The target was the Hpt domain-containing protein from Xanthomonadales bacterium.

Target sequence: MSTDQALLELYFESLANRRGELQRGWDELRTGVGDEATVQRIKNHLHQLAGSAGAYGFAGLGDAARTLELVCADWLGAESAARDDVDRFSRRSQGDFDELDYQLEFVLQRAASA

Starting minibinder: SRRMRMARRVLLFIAFIFDEFDDEIDGFEFDDEDEDKTIRELMELIASMMKKVSGKDYEMLERLYQILEELLKEGNQ

This is the structural model for those sequences.
Amino acid sequence: MSTDQALLELYFESLANRRGELQRGWDELRTGVGDEATVQRIKNHLHQLAGSAGAYGFAGLGDAARTLELVCADWLGAESAARDDVDRFSRRSQGDFDELDYQLEFVLQRAASA
Amino acid sequence: SRRMRMARRVLLFIAFIFDEFDDEIDGFEFDDEDEDKTIRELMELIASMMKKVSGKDYEMLERLYQILEELLKEGNQ
Repeated sequence: MSTDQALLELYFESLANRRGELQRGWDELRTGVGDEATVQRIKNHLHQLAGSAGAYGFAGLGDAARTLELVCADWLGAESAARDDVDRFSRRSQGDFDELDYQLEFVLQRAASA
Repeated sequence: SRRMRMARRVLLFIAFIFDEFDDEIDGFEFDDEDEDKTIRELMELIASMMKKVSGKDYEMLERLYQILEELLKEGNQ
């Protein structure tokens, strides 16, 4: 296996793990169990994805991660009176999460087919 | 070059997996005129990180080190 393939496989393993963490975190928001720390954890994962995905050739994933990262940052930066409950936040942001998850699935399915 | 693109990908991967090494990563410099030196210096950085971690983190860094070791061998062929 080439060094290029070896590094890509490490990256795909990381993506699969982060997808699981993102799905679990998002489910916490949807059910109202999550809090500010949950949104912060999700934002950190998105920041890391946005920073790495383009260098690995996955611009669509990077763009989707950046979009949702900014949505999370806006929520985290809002004053408490302007800040939605986490379940309401997740509902209005669900489209951005769905696009992110689609991009993750797209990349990971191609990794499995290689 | 391909080897330097791969080295940058390795450093970026470390940066986004291991938050605790931001200072070391920020200080690392790529020398496009001496690829072998850059790859060796990155390997030394990873080896130093391996001394500070254990378990799965150690194993991940070891895999990255081995990738760079192969890149260095490719430059010598």

All structures and effects on binding were computed predictions, not measurements.

## Variant 1

Binding by the Phe13Val and Phe16Tyr variant was predicted to trail that of the starting design, the first baseline. Binder Phe13 had lain against target Leu10, Tyr11 and Ser14, whereas valine reached only Leu7. The new tyrosine added a hydrogen bond to target Arg18, but binder Arg9 lost its hold on target Ala55 and Tyr56. Either swap could have been responsible.

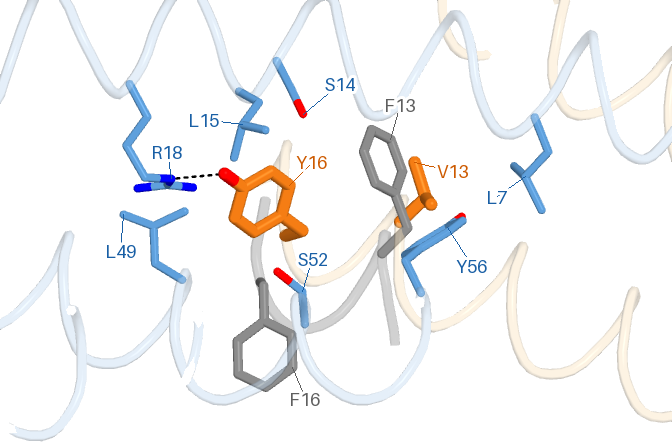
Phe16Tyr and Phe13Val, with old side chains in gray, new ones in orange, and target residues including Leu7, Ser14 and Arg18 in blue. Dashes in these pictures mark polar contacts in a single prediction; a bond that most other predictions lack is treated as absent in the text.

## Variant 2

Phe16Ile with Leu64Phe gave a much worse predicted binder. Isoleucine stayed against target Gln48, Gly51 and Ser52 but lacked the backbone hydrogen bond to Arg18. The larger residue at binder position 64 reached target Leu7 as well as Leu10, while binder Phe13 left Leu10, possibly crowded out.

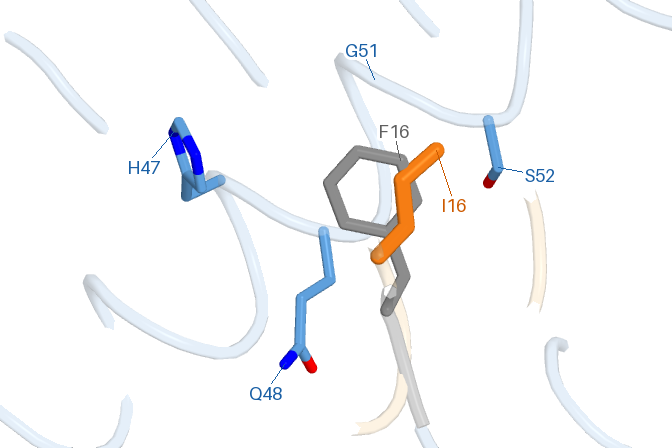
Phe16Ile beside target His47, Gln48, Gly51 and Ser52.

## Variant 3

With Arg2Ser and Glu70Leu in the binder, affinity was expected to fall. Binder Arg2 had made a hydrogen bond to target Thr3 and a salt bridge with Asp4, and the short, neutral serine kept neither. Leucine preserved the glutamate's contact with target Thr3, so losing the arginine seemed the likelier cause.

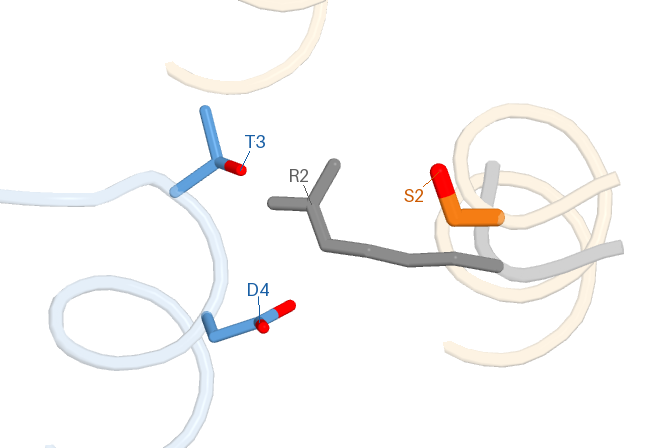
Arg2Ser near target Thr3 and Asp4.

## Variant 4

Given Arg9Val, Phe13Ile and Arg63Tyr, the design was predicted to bind far more loosely. It could not be placed reliably on the target, leaving the new contacts unknown. The swaps removed an arginine bonded to the backbone of target Ala55, a ring lying against Leu10 and Tyr11, and another arginine paired with Glu13.

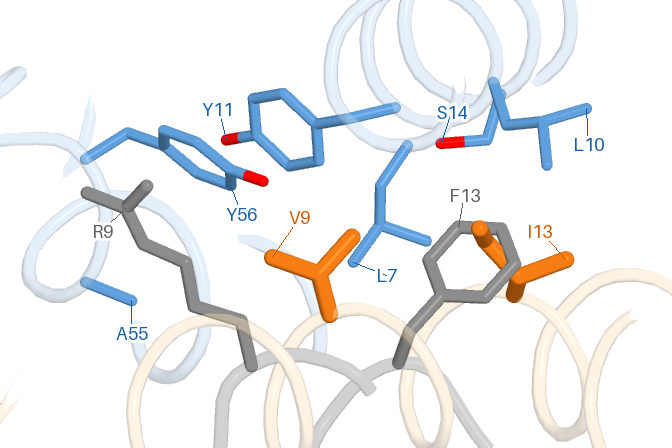
Arg9Val and Phe13Ile with target Leu7, Leu10, Tyr11, Ser14, Ala55 and Tyr56.

## Variant 5

For Arg9Phe alone, the computed verdict was much weaker binding. Binder Arg9 had rested against target Leu7 and Tyr56, hydrogen bonding to the backbone of Ala55 and, through its own backbone, to Tyr56. Phenylalanine only grazed these residues, and binder Phe16 also lost its bond to target Arg18. The site apparently suited a flexible hydrogen bond donor better than a rigid, nonpolar ring.

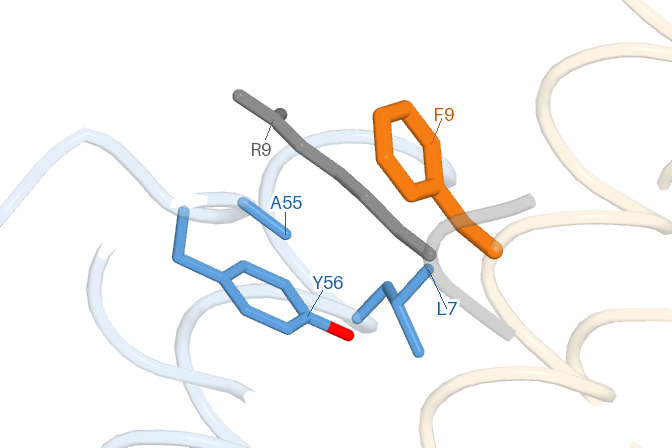
Arg9Phe beside target Leu7, Ala55 and Tyr56.

## Variant 6

Binding by the Phe13Tyr, Phe16Leu and Ile67Ser variant fell far behind the baseline in the prediction. Both interface phenylalanines of the binder's first helix changed, and a small polar residue replaced the isoleucine covering target Ala6 and Leu7. No dependable bound arrangement emerged to show which change mattered.

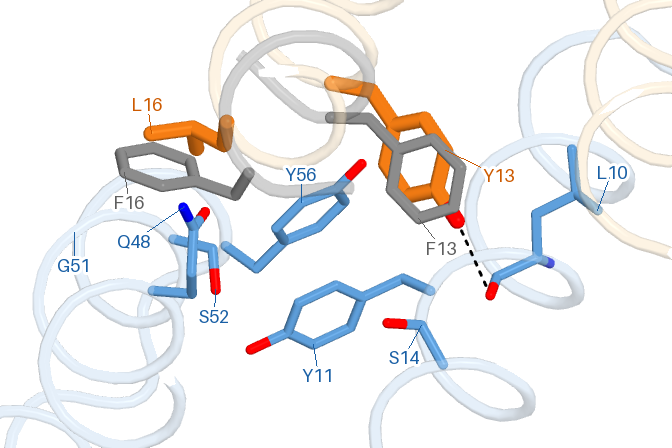
Phe16Leu and Phe13Tyr among target residues including Leu10, Tyr11, Gln48 and Ser52.

## Variant 7

Arg2Tyr was modelled as a worse binder. Tyrosine kept the hydrogen bond to target Thr3 and lay against Asp4, but had no charge to pair with it. Although binder Arg9 picked up a salt bridge to that aspartate, this single swap suggested that a positive charge was useful at position 2 itself.

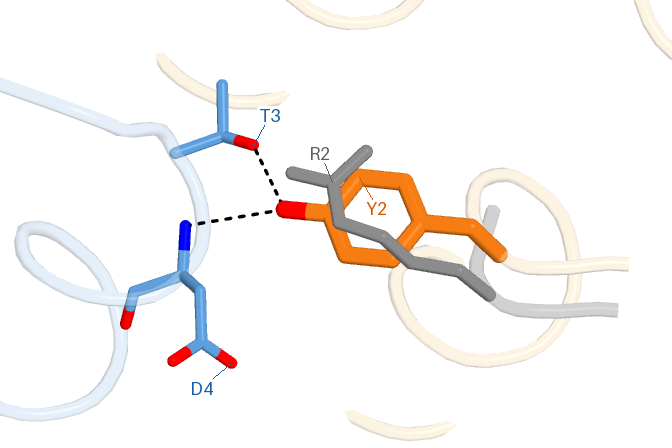
Arg2Tyr next to target Thr3 and Asp4.

## Variant 8

When the binder carried Arg2Ala, Val10Ile and Arg63Gln, its expected affinity dropped sharply. The swaps took away the charged partners of target Asp4 and Glu13 and enlarged a side chain facing Leu7. Lost charge pairing was a plausible cause, but the modelled complex was too uncertain to confirm it.

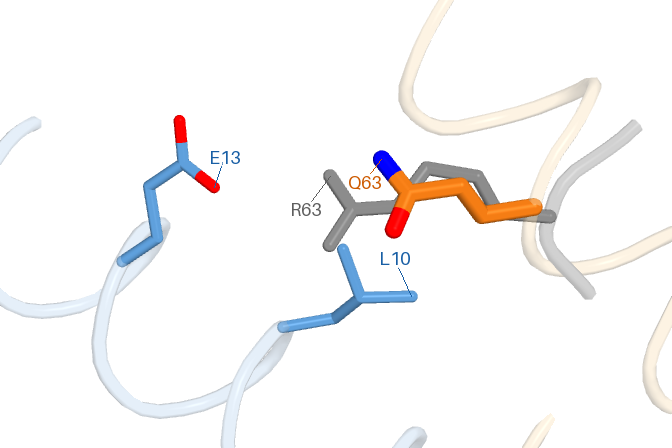
Arg63Gln with target Leu10 and Glu13.

## Variant 9

With Phe13Leu, Asp19Asn and Leu64Tyr, the binder was predicted to hold the target much more loosely. The new leucine retained target Leu10 and Tyr11 but not Ser14, and asparagine lost the aspartate's hydrogen bond to target Gln48. Tyrosine still met target Leu10, while binder Met60 no longer did. No single loss clearly explained so large a drop.

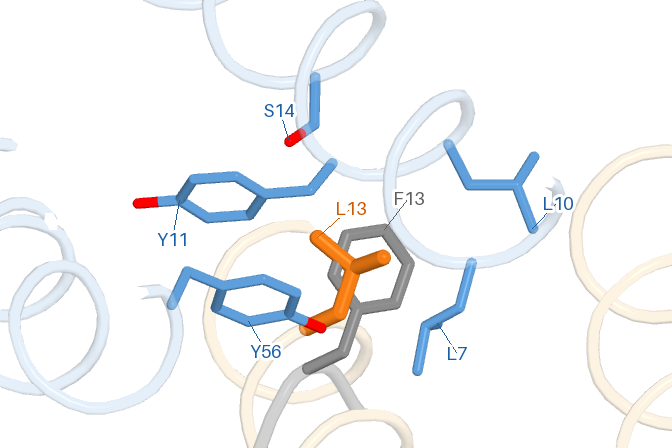
Phe13Leu amid target Leu7, Leu10, Tyr11, Ser14 and Tyr56.

## Variant 10

The computed verdict on Arg2Trp, Phe16Ile and Leu71Asn was weaker binding. Tryptophan found no lasting partner, isoleucine held only target Ser52, and binder position 71 remained marginal. The whole binder shifted, drawing its Met6 and Arg9 off target Leu7, perhaps because anchors at both ends of its first helix had weakened.

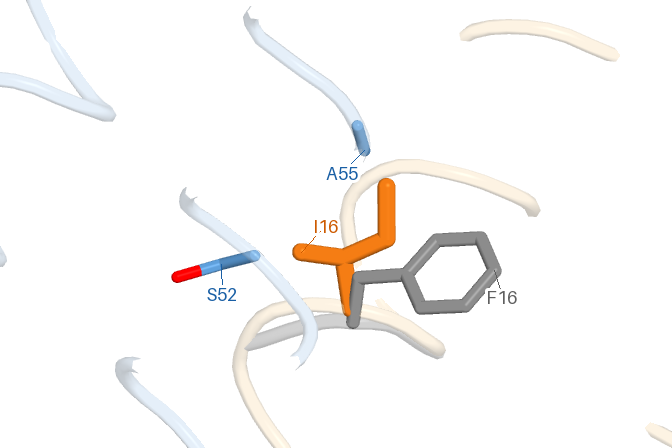
Phe16Ile near target Ser52 and Ala55, with the old binder overlaid on the new pose.

## Variant 11

Binding by the Asp19Pro and Met60Lys variant was predicted to surpass that of the baseline. Proline gave up the hydrogen bond to target Gln48, lysine did not keep the contact with target Leu10, and binder Arg63 lost its salt bridge. Meanwhile, binder Phe16 gained target Leu15 and binder Ile67 gained target Thr3. Proline may have stiffened its loop helpfully, though the contacts gave no clear explanation. Both swaps entered the baseline.

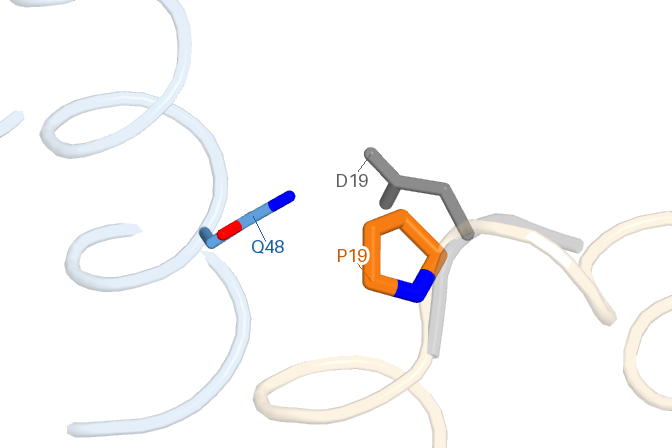
Asp19Pro beside target Gln48.

## Variant 12

Ile14Leu, Ile17Val and Glu41Asp made a much better predicted binder. Binder positions 14 and 41 had no stable target contact before or after, and valine largely withdrew from target Ser14. Elsewhere, binder Pro19 settled against target Gln48, and binder Arg63 regained its salt bridge with target Glu13. These conservative swaps may have acted indirectly, by adjusting how the helices sat. All three were carried forward.

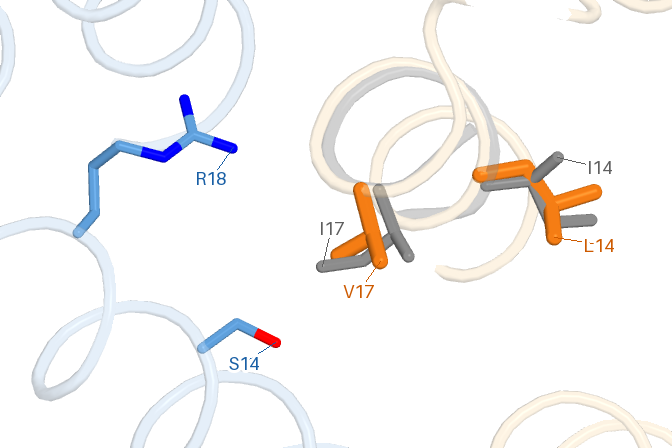
Ile17Val and Ile14Leu with target Ser14 and Arg18.

## Variant 13

With Arg9Gln, Phe16Tyr and Lys60Arg added, affinity was expected to decline. Glutamine, also a flexible donor, reproduced the contacts of binder Arg9. Tyrosine again added a hydrogen bond to target Arg18, but lost the phenylalanine's contacts with Ser14 and Leu15. Binder Lys60, by now touching target Leu10, gave way to an arginine that only skimmed it. Poorer packing may have outweighed the extra bond.

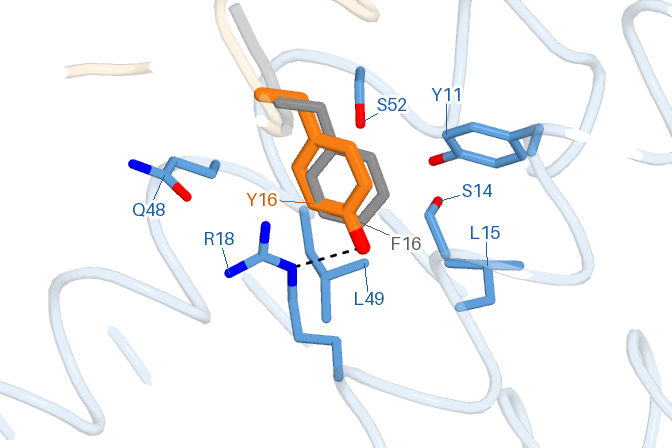
Phe16Tyr among target Tyr11, Ser14, Leu15, Arg18, Gln48, Leu49 and Ser52.

## Variant 14

Carrying Phe16Trp and Leu64Phe, the design was modelled as binding far more loosely. Tryptophan lost target Leu49 and Ser52, along with the backbone hydrogen bond to Arg18, while the new phenylalanine again spanned target Leu7 and Leu10. Every variant with an aromatic residue at binder position 64 fared much worse, although none isolated that change.

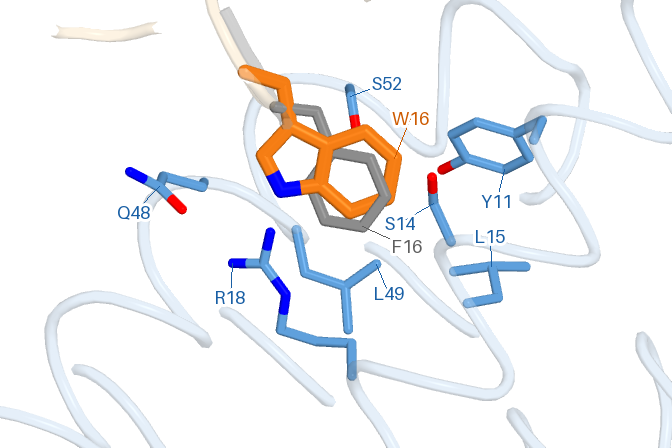
Phe16Trp with target residues including Tyr11, Arg18, Leu49 and Ser52.

## Variant 15

For Leu12Ala, the computed verdict was improved binding. Leucine had only brushed target Gly51, Ser52 and Ala55, whereas alanine sat against Ser52. Binder Arg9 also traded its packing against target Leu7 for Ala55. The smaller side chain probably let the binder fit this target helix more snugly, and the swap joined the baseline.

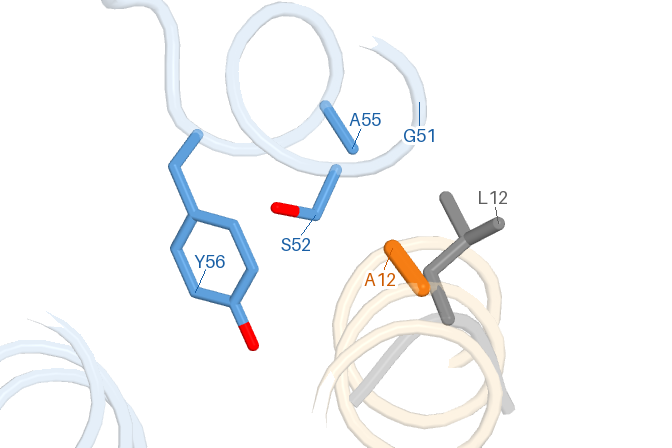
Leu12Ala facing target Gly51, Ser52, Ala55 and Tyr56.

## Variant 16

Predicted binding by the Arg9Ala, Phe16Trp and Ile67Val variant lagged far behind the baseline. Alanine kept target Tyr56 but lost the bond to Ala55, and valine kept target Ala6 but lost Thr3 and Leu7. This time tryptophan retained all the phenylalanine's packing partners, yet again lacked the backbone bond to target Arg18. Each swap could have contributed.

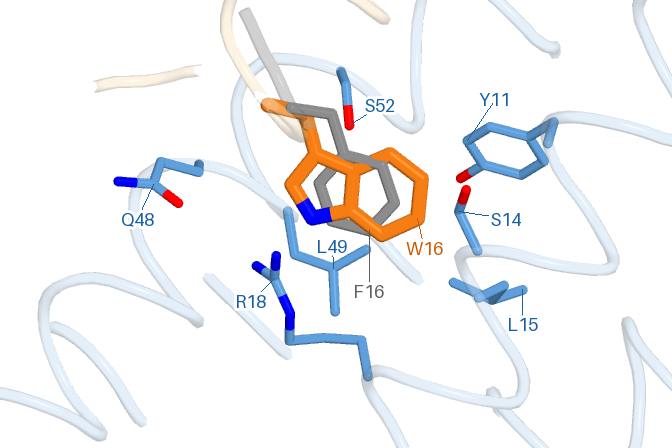
Phe16Trp amid target Tyr11, Ser14, Leu15, Arg18, Gln48, Leu49 and Ser52.

## Variant 17

Met6Phe yielded a worse predicted binder. The ring met target Thr3, Asp4 and Leu7, just as methionine had, but binder Ile67 lost contact with that leucine. Flexible methionine may have shared this surface more easily with its neighbor.

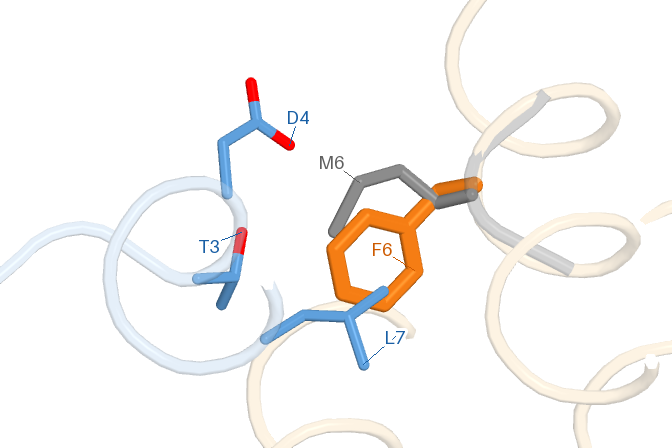
Met6Phe beside target Thr3, Asp4 and Leu7.

## What the predictions favored

The best design was variant 15, which combined Leu12Ala, Ile14Leu, Ile17Val, Asp19Pro, Glu41Asp and Met60Lys. It was predicted to bind far better than the start, with a confidently modelled interface.

Final sequence: SRRMRMARRVLAFLAFVFPEFDDEIDGFEFDDEDEDKTIRDLMELIASMMKKVSGKDYEKLERLYQILEELLKEGNQ

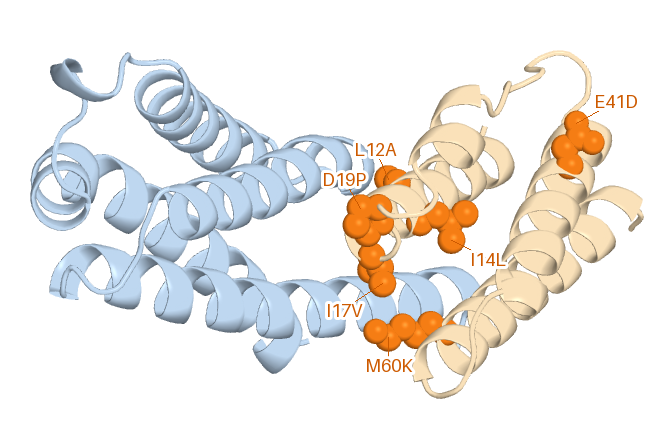
The final complex, with the target in pale blue, the binder in pale orange, and side chains that differ from the start as orange spheres.

The binder's first helix carried most of the interface. Single swaps gave the clearest preferences: a positive Arg2 for target Asp4, a flexible Met6 over target Leu7, a hydrogen-bonding Arg9 at target Ala55 and Tyr56, and a small Ala12 against target Ser52. Combined swaps, less conclusively, favored Phe13 on target Leu10 and Tyr11, and Phe16 among target Tyr11, Leu15, Leu49 and Ser52, with its backbone bonded to Arg18.

On the binder's fourth helix, the predictions favored keeping Arg63 and aliphatic Leu64 against target Leu10, and Ile67 across target Thr3, Ala6 and Leu7. The salt bridge to target Glu13 appeared dispensable, since the final design lacked it. The remaining retained swaps, at or beyond the interface edge, were supported only as groups.

The predictions argued against aromatic rings at binder positions 2, 6 and 9 and, more tentatively, against a ring at 64, a smaller residue at 67, or replacing Phe13 or Phe16.